The target is a bacterial mRNA interferase.

Target sequence: MKEQFDIWLVNLNPARGTEPGKIRPSVIIQTNLLNQVGHPSTLICPITSQISEDENILRVKVDQKETGLDQDSEILVDQIRALDNRRFLEKLGKISKEKALELQEKLKALMDF

Starting minibinder sequence: QGVEDYPPEEQEEIYAEIEEWLKANPEELAKDKDKQSRRYYRRMYRRRGLPIPPGLADDEDDDEQ

Predicted structure:
């Protein structure tokens, strides 16, 4: 079952041919209340291996060692997507509790909650 | 769960859609400079027994061991 703060390899390729077909790691931010009842889509933030110099509200750094990713990466906090469950290909790992807390704080701040 | 929980026929359809898009859009594949993503694309092709597309073949040999 997909759970909040798991990292999954996902297909971001749209049904339309105009957007780039990208397979990328993403972290699940959706509440387990929805995940447990089989909600047909799942909210994620994509992960990039292109590290920025700027520490800001839009990025959370995650380590290869703790996540199962192939290299150190960053979560793109503001690039929230709802993906159909058929786009979830394989589980890669999960983020640490410390990074989950940081992500939650940045999501709240982004939304003024 | 993920794609592995779908019936085998649906698993094939899911991966075939990704493959067909990539084959039809080699320019978009070449634009994707994220090495981690490119490694996952190659792994998908190898697991399916398919030839690696030219847009992916020029990367350094990424050991899948």
């Amino acid at each position: 079952m997909k759970e909040q703060f798991d990292i999954w390899l996902v297909n971001l390729n749209p049904a339309r041919g105009t957007e780039p077909g990208k397979i990328r790691p993403s972290v699940i931010i959706q509440t387990n209340l929805l995940n447990q009842v089989g909600h047909p889509s799942t909210l994620i933030c994509p992960i990039t291996s292109q590290i920025s110099e700027d520490e800001n509200i839009l990025r959370v750094k995650v380590d290869q060692k703790e996540t199962g990713l192939d290299q150190d990466s960053e979560i793109l906090v503001d690039q929230i997507r709802a993906l159909d469950n058929r786009r979830f290909l394989e589980k890669l790992g999960k983020i640490s509790k410390e990074k989950a807390l940081e992500l939650q704080e940045k999501l709240k701040a982004l939304m003024d909650f | 769960q993920g794609v592995e929980d779908y019936p085998p026929e649906e698993q094939e359809e899911i991966y075939a859609e990704i493959e067909e898009w990539l084959k039809a859009n080699p320019e978009e594949l070449a634009k994707d400079k994220d090495k981690q993503s490119r490694r996952y694309y190659r792994r998908m092709y190898r697991r399916r027994g398919l030839p690696i597309p030219p847009g992916l073949a020029d990367d350094e040999d990424d050991d899948e061991q």

All structures and effects described here are computed predictions, not measurements, and real binding may differ.

The first trial makes Y15F in helix 1 of the starting binder, which has no reliable placement on the target and thus no assignable contacts. Predicted affinity comes out about even with the start. F15 makes no consistent contact with the target, and the starting design is retained.

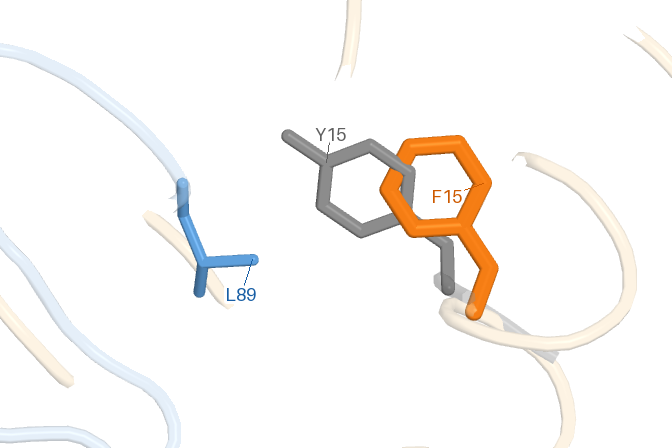
Binder Y15F with target L89, showing the old side chain in gray, the new one in orange and the target in blue. Only one of the repeated predictions is pictured each time, with dashes for its possible hydrogen bonds; only those that persist from model to model count as bonds in the text.

Y6L replaces a tyrosine with no defined partner in the binder's N-terminal loop. Modelled binding is essentially unchanged. The leucine variant also lacks a reliable placement and is set aside.

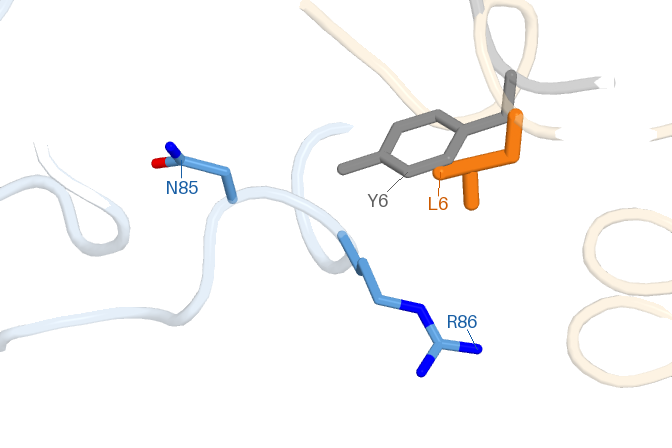
Binder Y6L with target N85 and R86.

Q1W/K33V/Y40I alters two binder loop residues and one in helix 3, none with established contacts. This binder is predicted to bind more weakly than the start and is dropped. No dependable interface emerges to explain the loss.

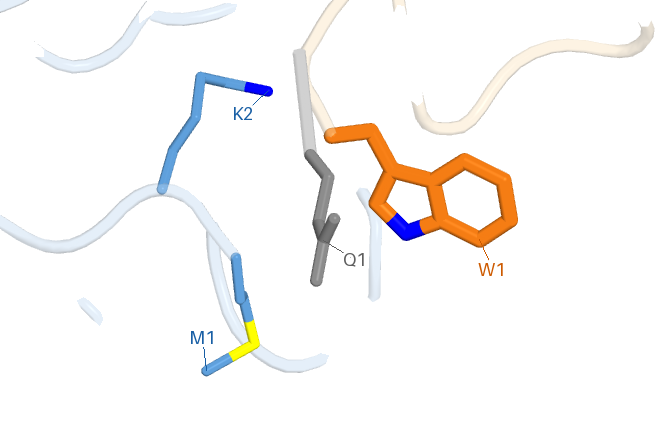
Binder Q1W with target M1 and K2.

I18L rearranges the branching of a helix 1 side chain whose partners are undefined. Computed affinity is roughly level with the start. The binding mode remains uncertain, and I18 stays.

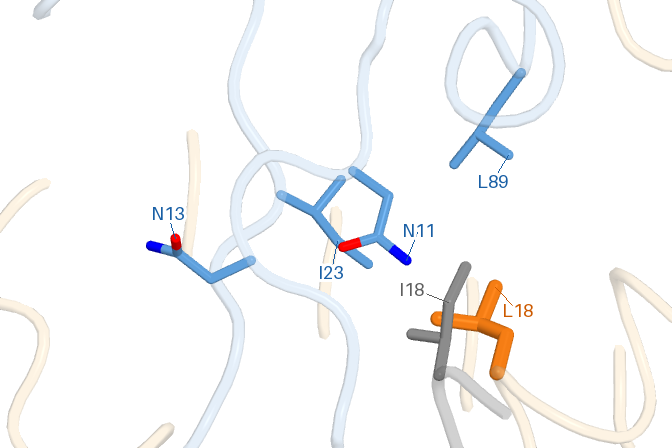
Binder I18L with target N11, N13, I23 and L89.

R43D reverses a charge in binder helix 3, again without contacts to compare. Expected binding is little altered. The complex stays poorly defined, and the substitution is not kept.

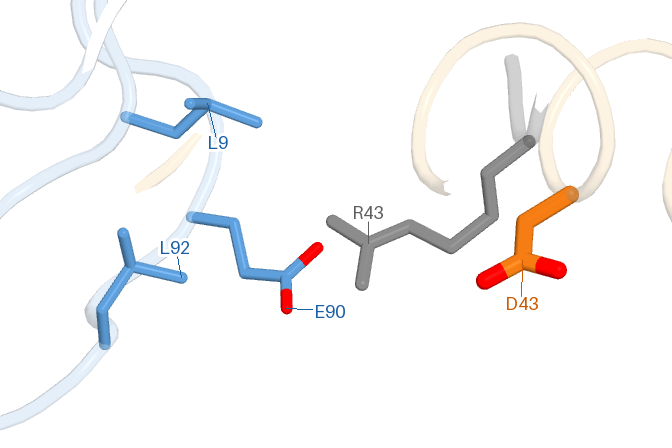
Binder R43D with target L9, E90 and L92.

Y41Q exchanges a helix 3 aromatic ring, with no assigned partner, for an amide. This binder is predicted to bind about as strongly as the start. It finds no settled position, and Y41 is retained.

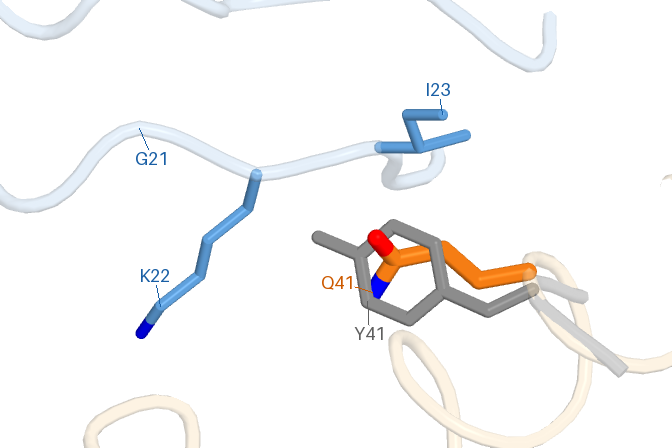
Binder Y41Q with target G21, K22 and I23.

Y6R puts a positive charge in place of the unplaced loop tyrosine. Modelled affinity comes out about even. Like leucine, arginine leaves the interface unresolved, so the start remains the best design so far.

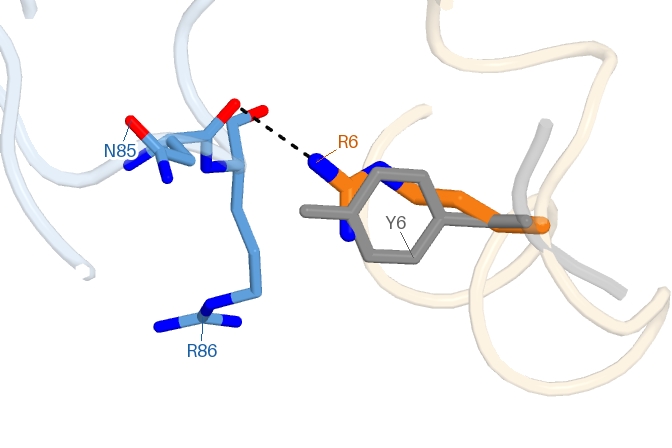
Binder Y6R with target N85 and R86.

Q36D shortens and acidifies a helix 3 residue that has no defined contacts. Predicted binding is improved, and the substitution is carried forward. Binder D36 forms a salt bridge with target R24 and rests against target S49, hydrogen bonding to its side chain and backbone. A carboxylate suits these donors and probably helps to position the binder.

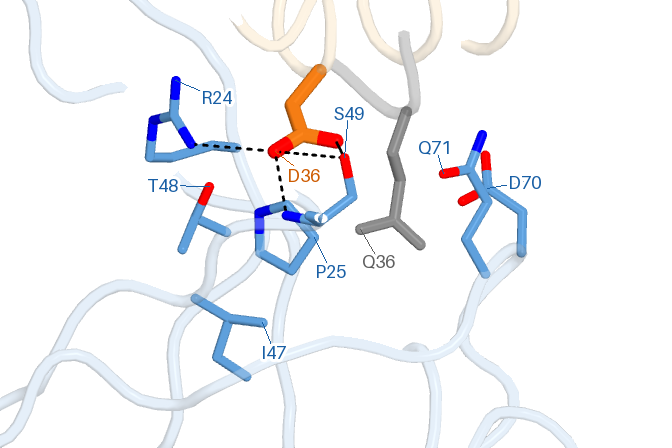
Binder Q36D with target R24, P25, S49 and D70.

D36E lengthens the acid that engages target R24 and S49. This binder is expected to bind more weakly than the best design so far, so D36 stays. The binder shifts, bringing E36 against target P25, L69, D70 and L92, with a hydrogen bond to the D70 backbone and like charges close together. Binder D34 also loses its salt bridge to target R24. The extra methylene may fit the earlier polar arrangement poorly.

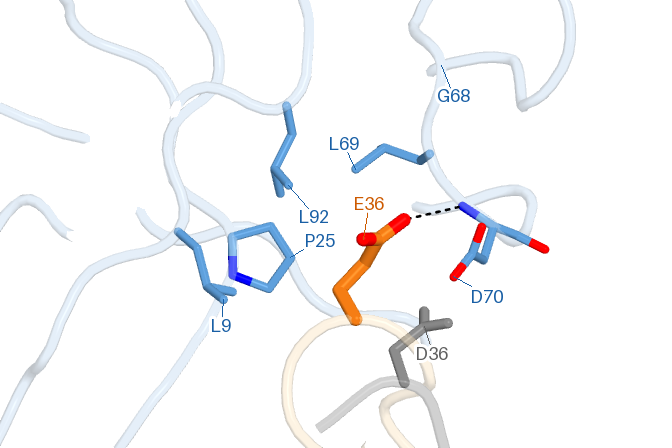
Binder D36E, with the old binder overlaid on the new pose, beside target P25, L69, D70 and L92.

W21I replaces a helix 1 tryptophan that lies against target N13. Predicted affinity comes out ahead, making this the best design so far. I21 meets target G21, and the binder repositions: its D34 and D36 reach target P25, and its K35 reaches target Q71. It gives up the backbone hydrogen bonds from V3 to target F88 and L89, and the salt bridge from D34 to target R24. The smaller nonpolar side chain plausibly permits a better overall seating.

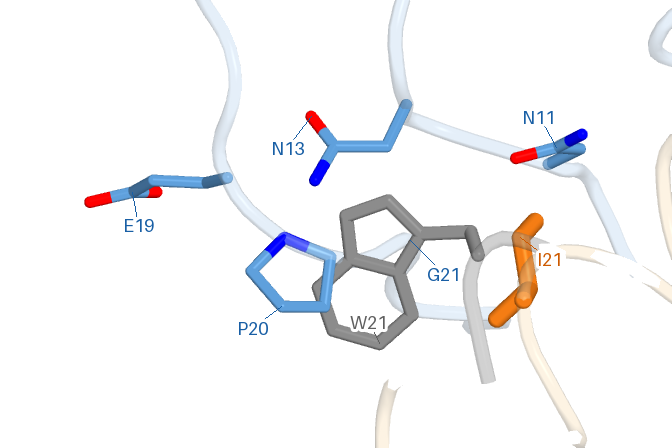
Binder W21I with target N11, N13, P20 and G21.

I21V trims one carbon from the side chain touching target G21. Modelled binding is severely impaired, and I21 is kept. V21 contacts target N13 instead, and the binder moves back toward its earlier arrangement, regaining salt bridges to target R24 but losing the new contacts with target P25 and Q71. Valine may be too short to support the newer seating.

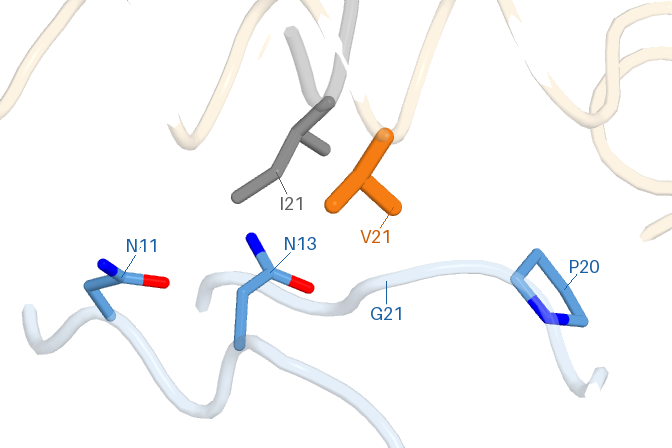
Binder I21V with target N11, N13, P20 and G21.

I18L/K33G/D34N changes binder I18, which rests on target L89, and two loop residues: K33, grazing target S49 and Q71, and D34, against target P25. This binder is predicted to bind more strongly than the best design so far, and all three substitutions are carried forward. L18 and G33 keep the same partners, while N34 moves onto target R24. Target E90 gains a salt bridge from binder R39 and contact with binder Y40. A more flexible loop may help helix 3 settle, but no single substitution can be credited.

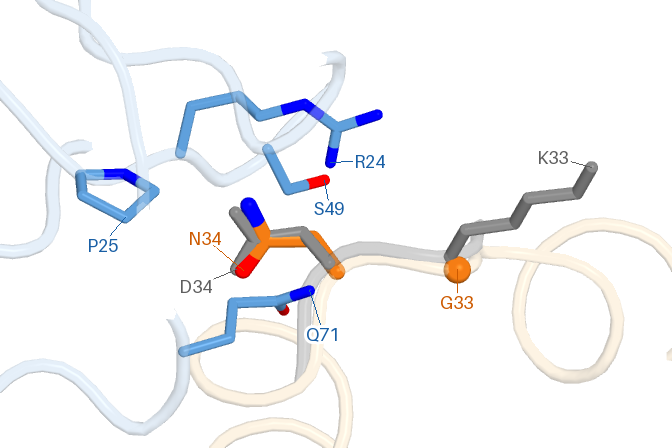
Binder D34N and K33G with target R24, P25, S49 and Q71.

E10K reverses the charge of a helix 1 residue in marginal contact with target R86. Computed affinity falls far behind, and the variant is dropped. K10 has no stable partner, and binder Y40 loses target E90, although binder L18 and I21 gain target N11 and I23, respectively. Repulsion from target R86 is a plausible cause, though so light an original contact hardly explains the size of the loss.

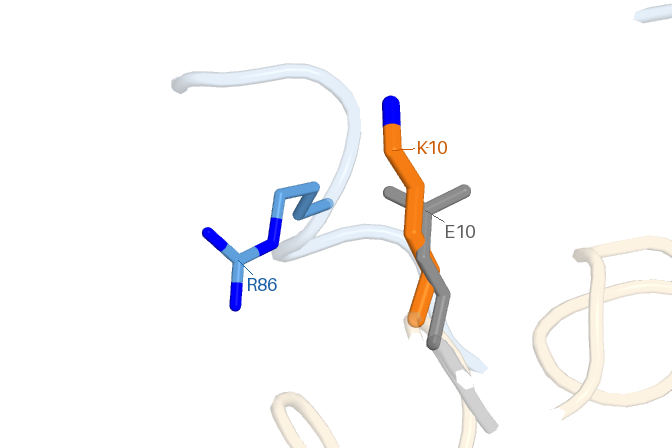
Binder E10K with target R86.

Y6F removes the hydroxyl from a tyrosine that now hydrogen bonds to the backbone of target N85 and lies against target R86. Predicted binding is about preserved, and Y6 stays. F6 keeps the contact with target R86, suggesting that the hydrogen bond adds little.

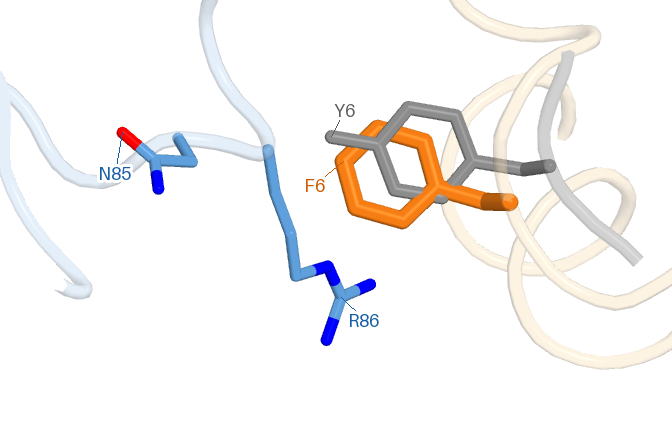
Binder Y6F with target N85 and R86.

I21M lengthens a side chain that now only brushes target N11, N13 and G21. This binder is expected to bind about as strongly as the best design so far and is not adopted. M21 lies against target G21 and I23, binder E10 forms a salt bridge with target R86, and binder Y41 hydrogen bonds to the target I23 backbone. The added contacts bring no clear gain, but the site appears to accept either mid-sized nonpolar residue.

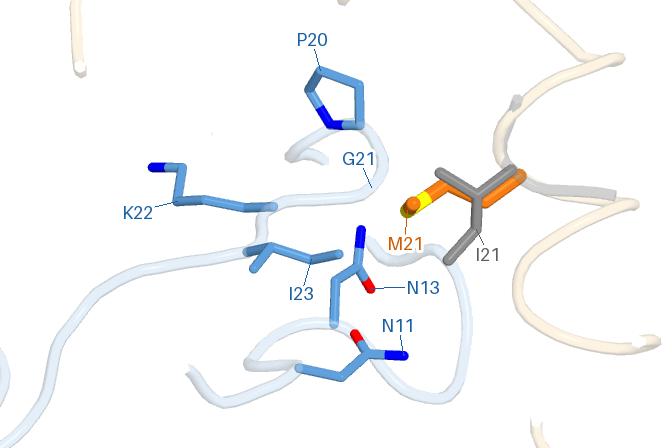
Binder I21M with target N11, N13, G21 and I23.

G2S/N34D/D36N alters binder G2, which skims target W8, L89 and E90, and binder N34, which touches target R24. It also neutralizes binder D36, now nestled among target P25, L69, D70 and L92 and hydrogen bonded to the D70 backbone. Modelled affinity comes out behind, and the set is discarded. N36 keeps those contacts, S2 remains peripheral and D34 returns to target P25. Any relief of repulsion near target D70 seems outweighed, perhaps by the reversion at position 34, though the effects cannot be separated.

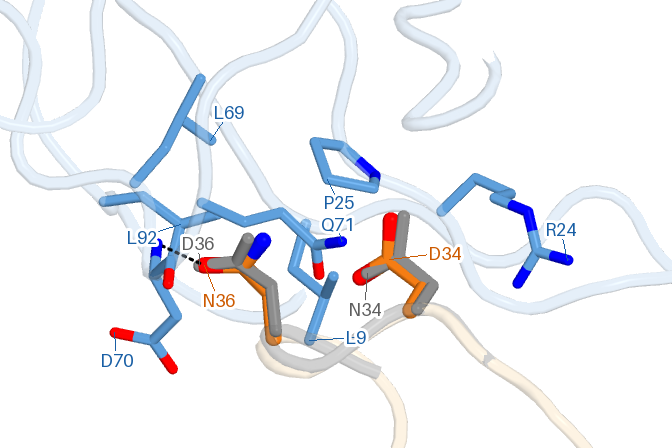
Binder D36N and N34D with target R24, P25, L69, D70 and L92.

I14Q/I21T/R43H replaces binder I14, which leans on target R86, the lightly engaged I21 near target G21, and R43, which forms a salt bridge with target E90. Predicted binding is greatly impaired, and none is kept. The binder no longer has a reliable placement. Making helix 1 more polar while removing a helix 3 salt bridge may loosen both helices from the target at once.

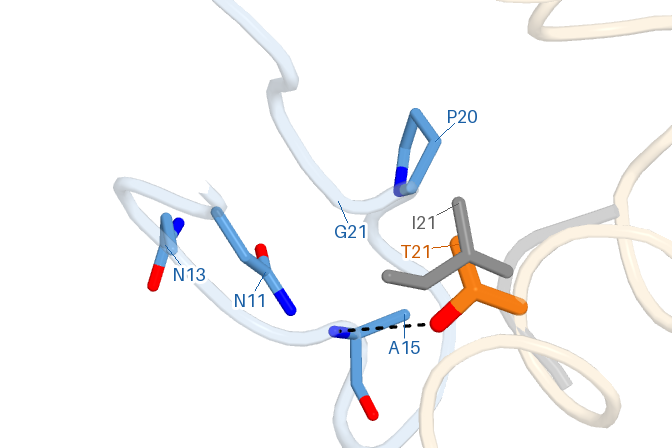
Binder I21T with target N11, N13, P20 and G21.

Q1F changes the binder's first residue, which lies along target W8 and K91 and shares a backbone hydrogen bond with K91. This binder is predicted to bind far more weakly than the best design so far, so Q1 stays. F1 only grazes target W8, and the pairing with target K91 is gone. The bulky ring probably keeps the terminus from lying along the target strand, which would explain how a side-chain change costs a backbone bond.

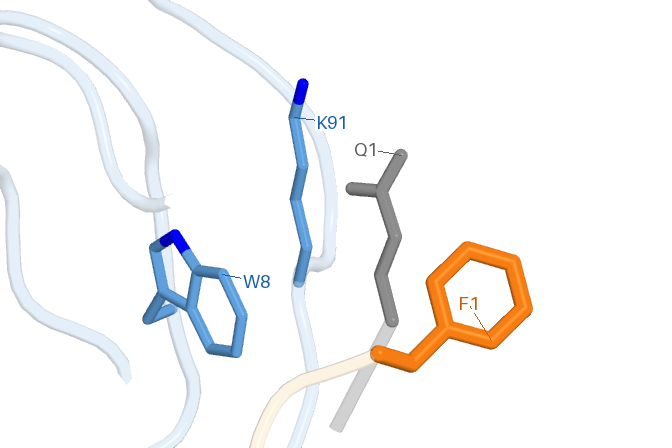
Binder Q1F with target W8 and K91.

Y6R/L18I/Y40F changes binder Y6 at target N85 and R86, binder L18 at target L89, and binder Y40, which spans target L9, I23, L89 and E90. Computed affinity comes out behind, and the set is dropped. R6 hydrogen bonds to the backbones of target N85 and F88 but places a positive charge beside target R86. I18 adds contact with target I23, while F40 retains only target L9 and L89. Charge repulsion and reduced coverage at position 40 are both possible causes.

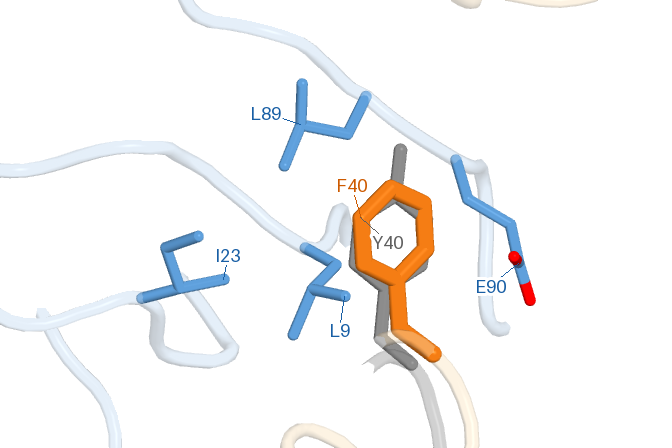
Binder Y40F with target L9, I23, L89 and E90.

The best design overall carries I18L/W21I/K33G/D34N/Q36D. It has a confidently modelled interface and is predicted to bind far better than the start.

Final sequence: QGVEDYPPEEQEEIYAELEEILKANPEELAKDGNKDSRRYYRRMYRRRGLPIPPGLADDEDDDEQ

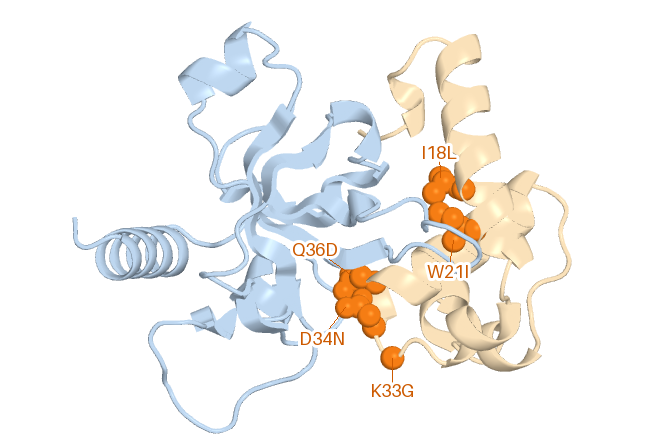
The final complex, with the target in pale blue, the binder in pale orange and side chains that differ from the start as orange spheres.

The predictions favor a binder whose helix 3 covers the target's nonpolar strand residues and pairs with the charges around them. Binder Y40 spans target L9, I23 and L89, and binder Y41 also meets I23. Binder R39 and R43 pair with target E90, with R39 also reaching target D70. Position 36 favors a short aspartate over glutamine or glutamate, and in the final pose it hydrogen bonds to the target D70 backbone despite the like charge. Binder D32, N34 and S37 engage target R24, although G33 and N34 are favored only as a set with L18.

In helix 1, the modelled interface uses nonpolar I14 and L18 against target R86 and L89, acidic E10 and E13 near target R86, and isoleucine or methionine at position 21. At the N-terminus, binder Q1 and V3 pair with the backbones of target K91 and L89, and tyrosine or phenylalanine serves at position 6. The predictions argue against positive charge near target R86, a bulky aromatic at position 1, and either tryptophan or a side chain as short as valine at position 21.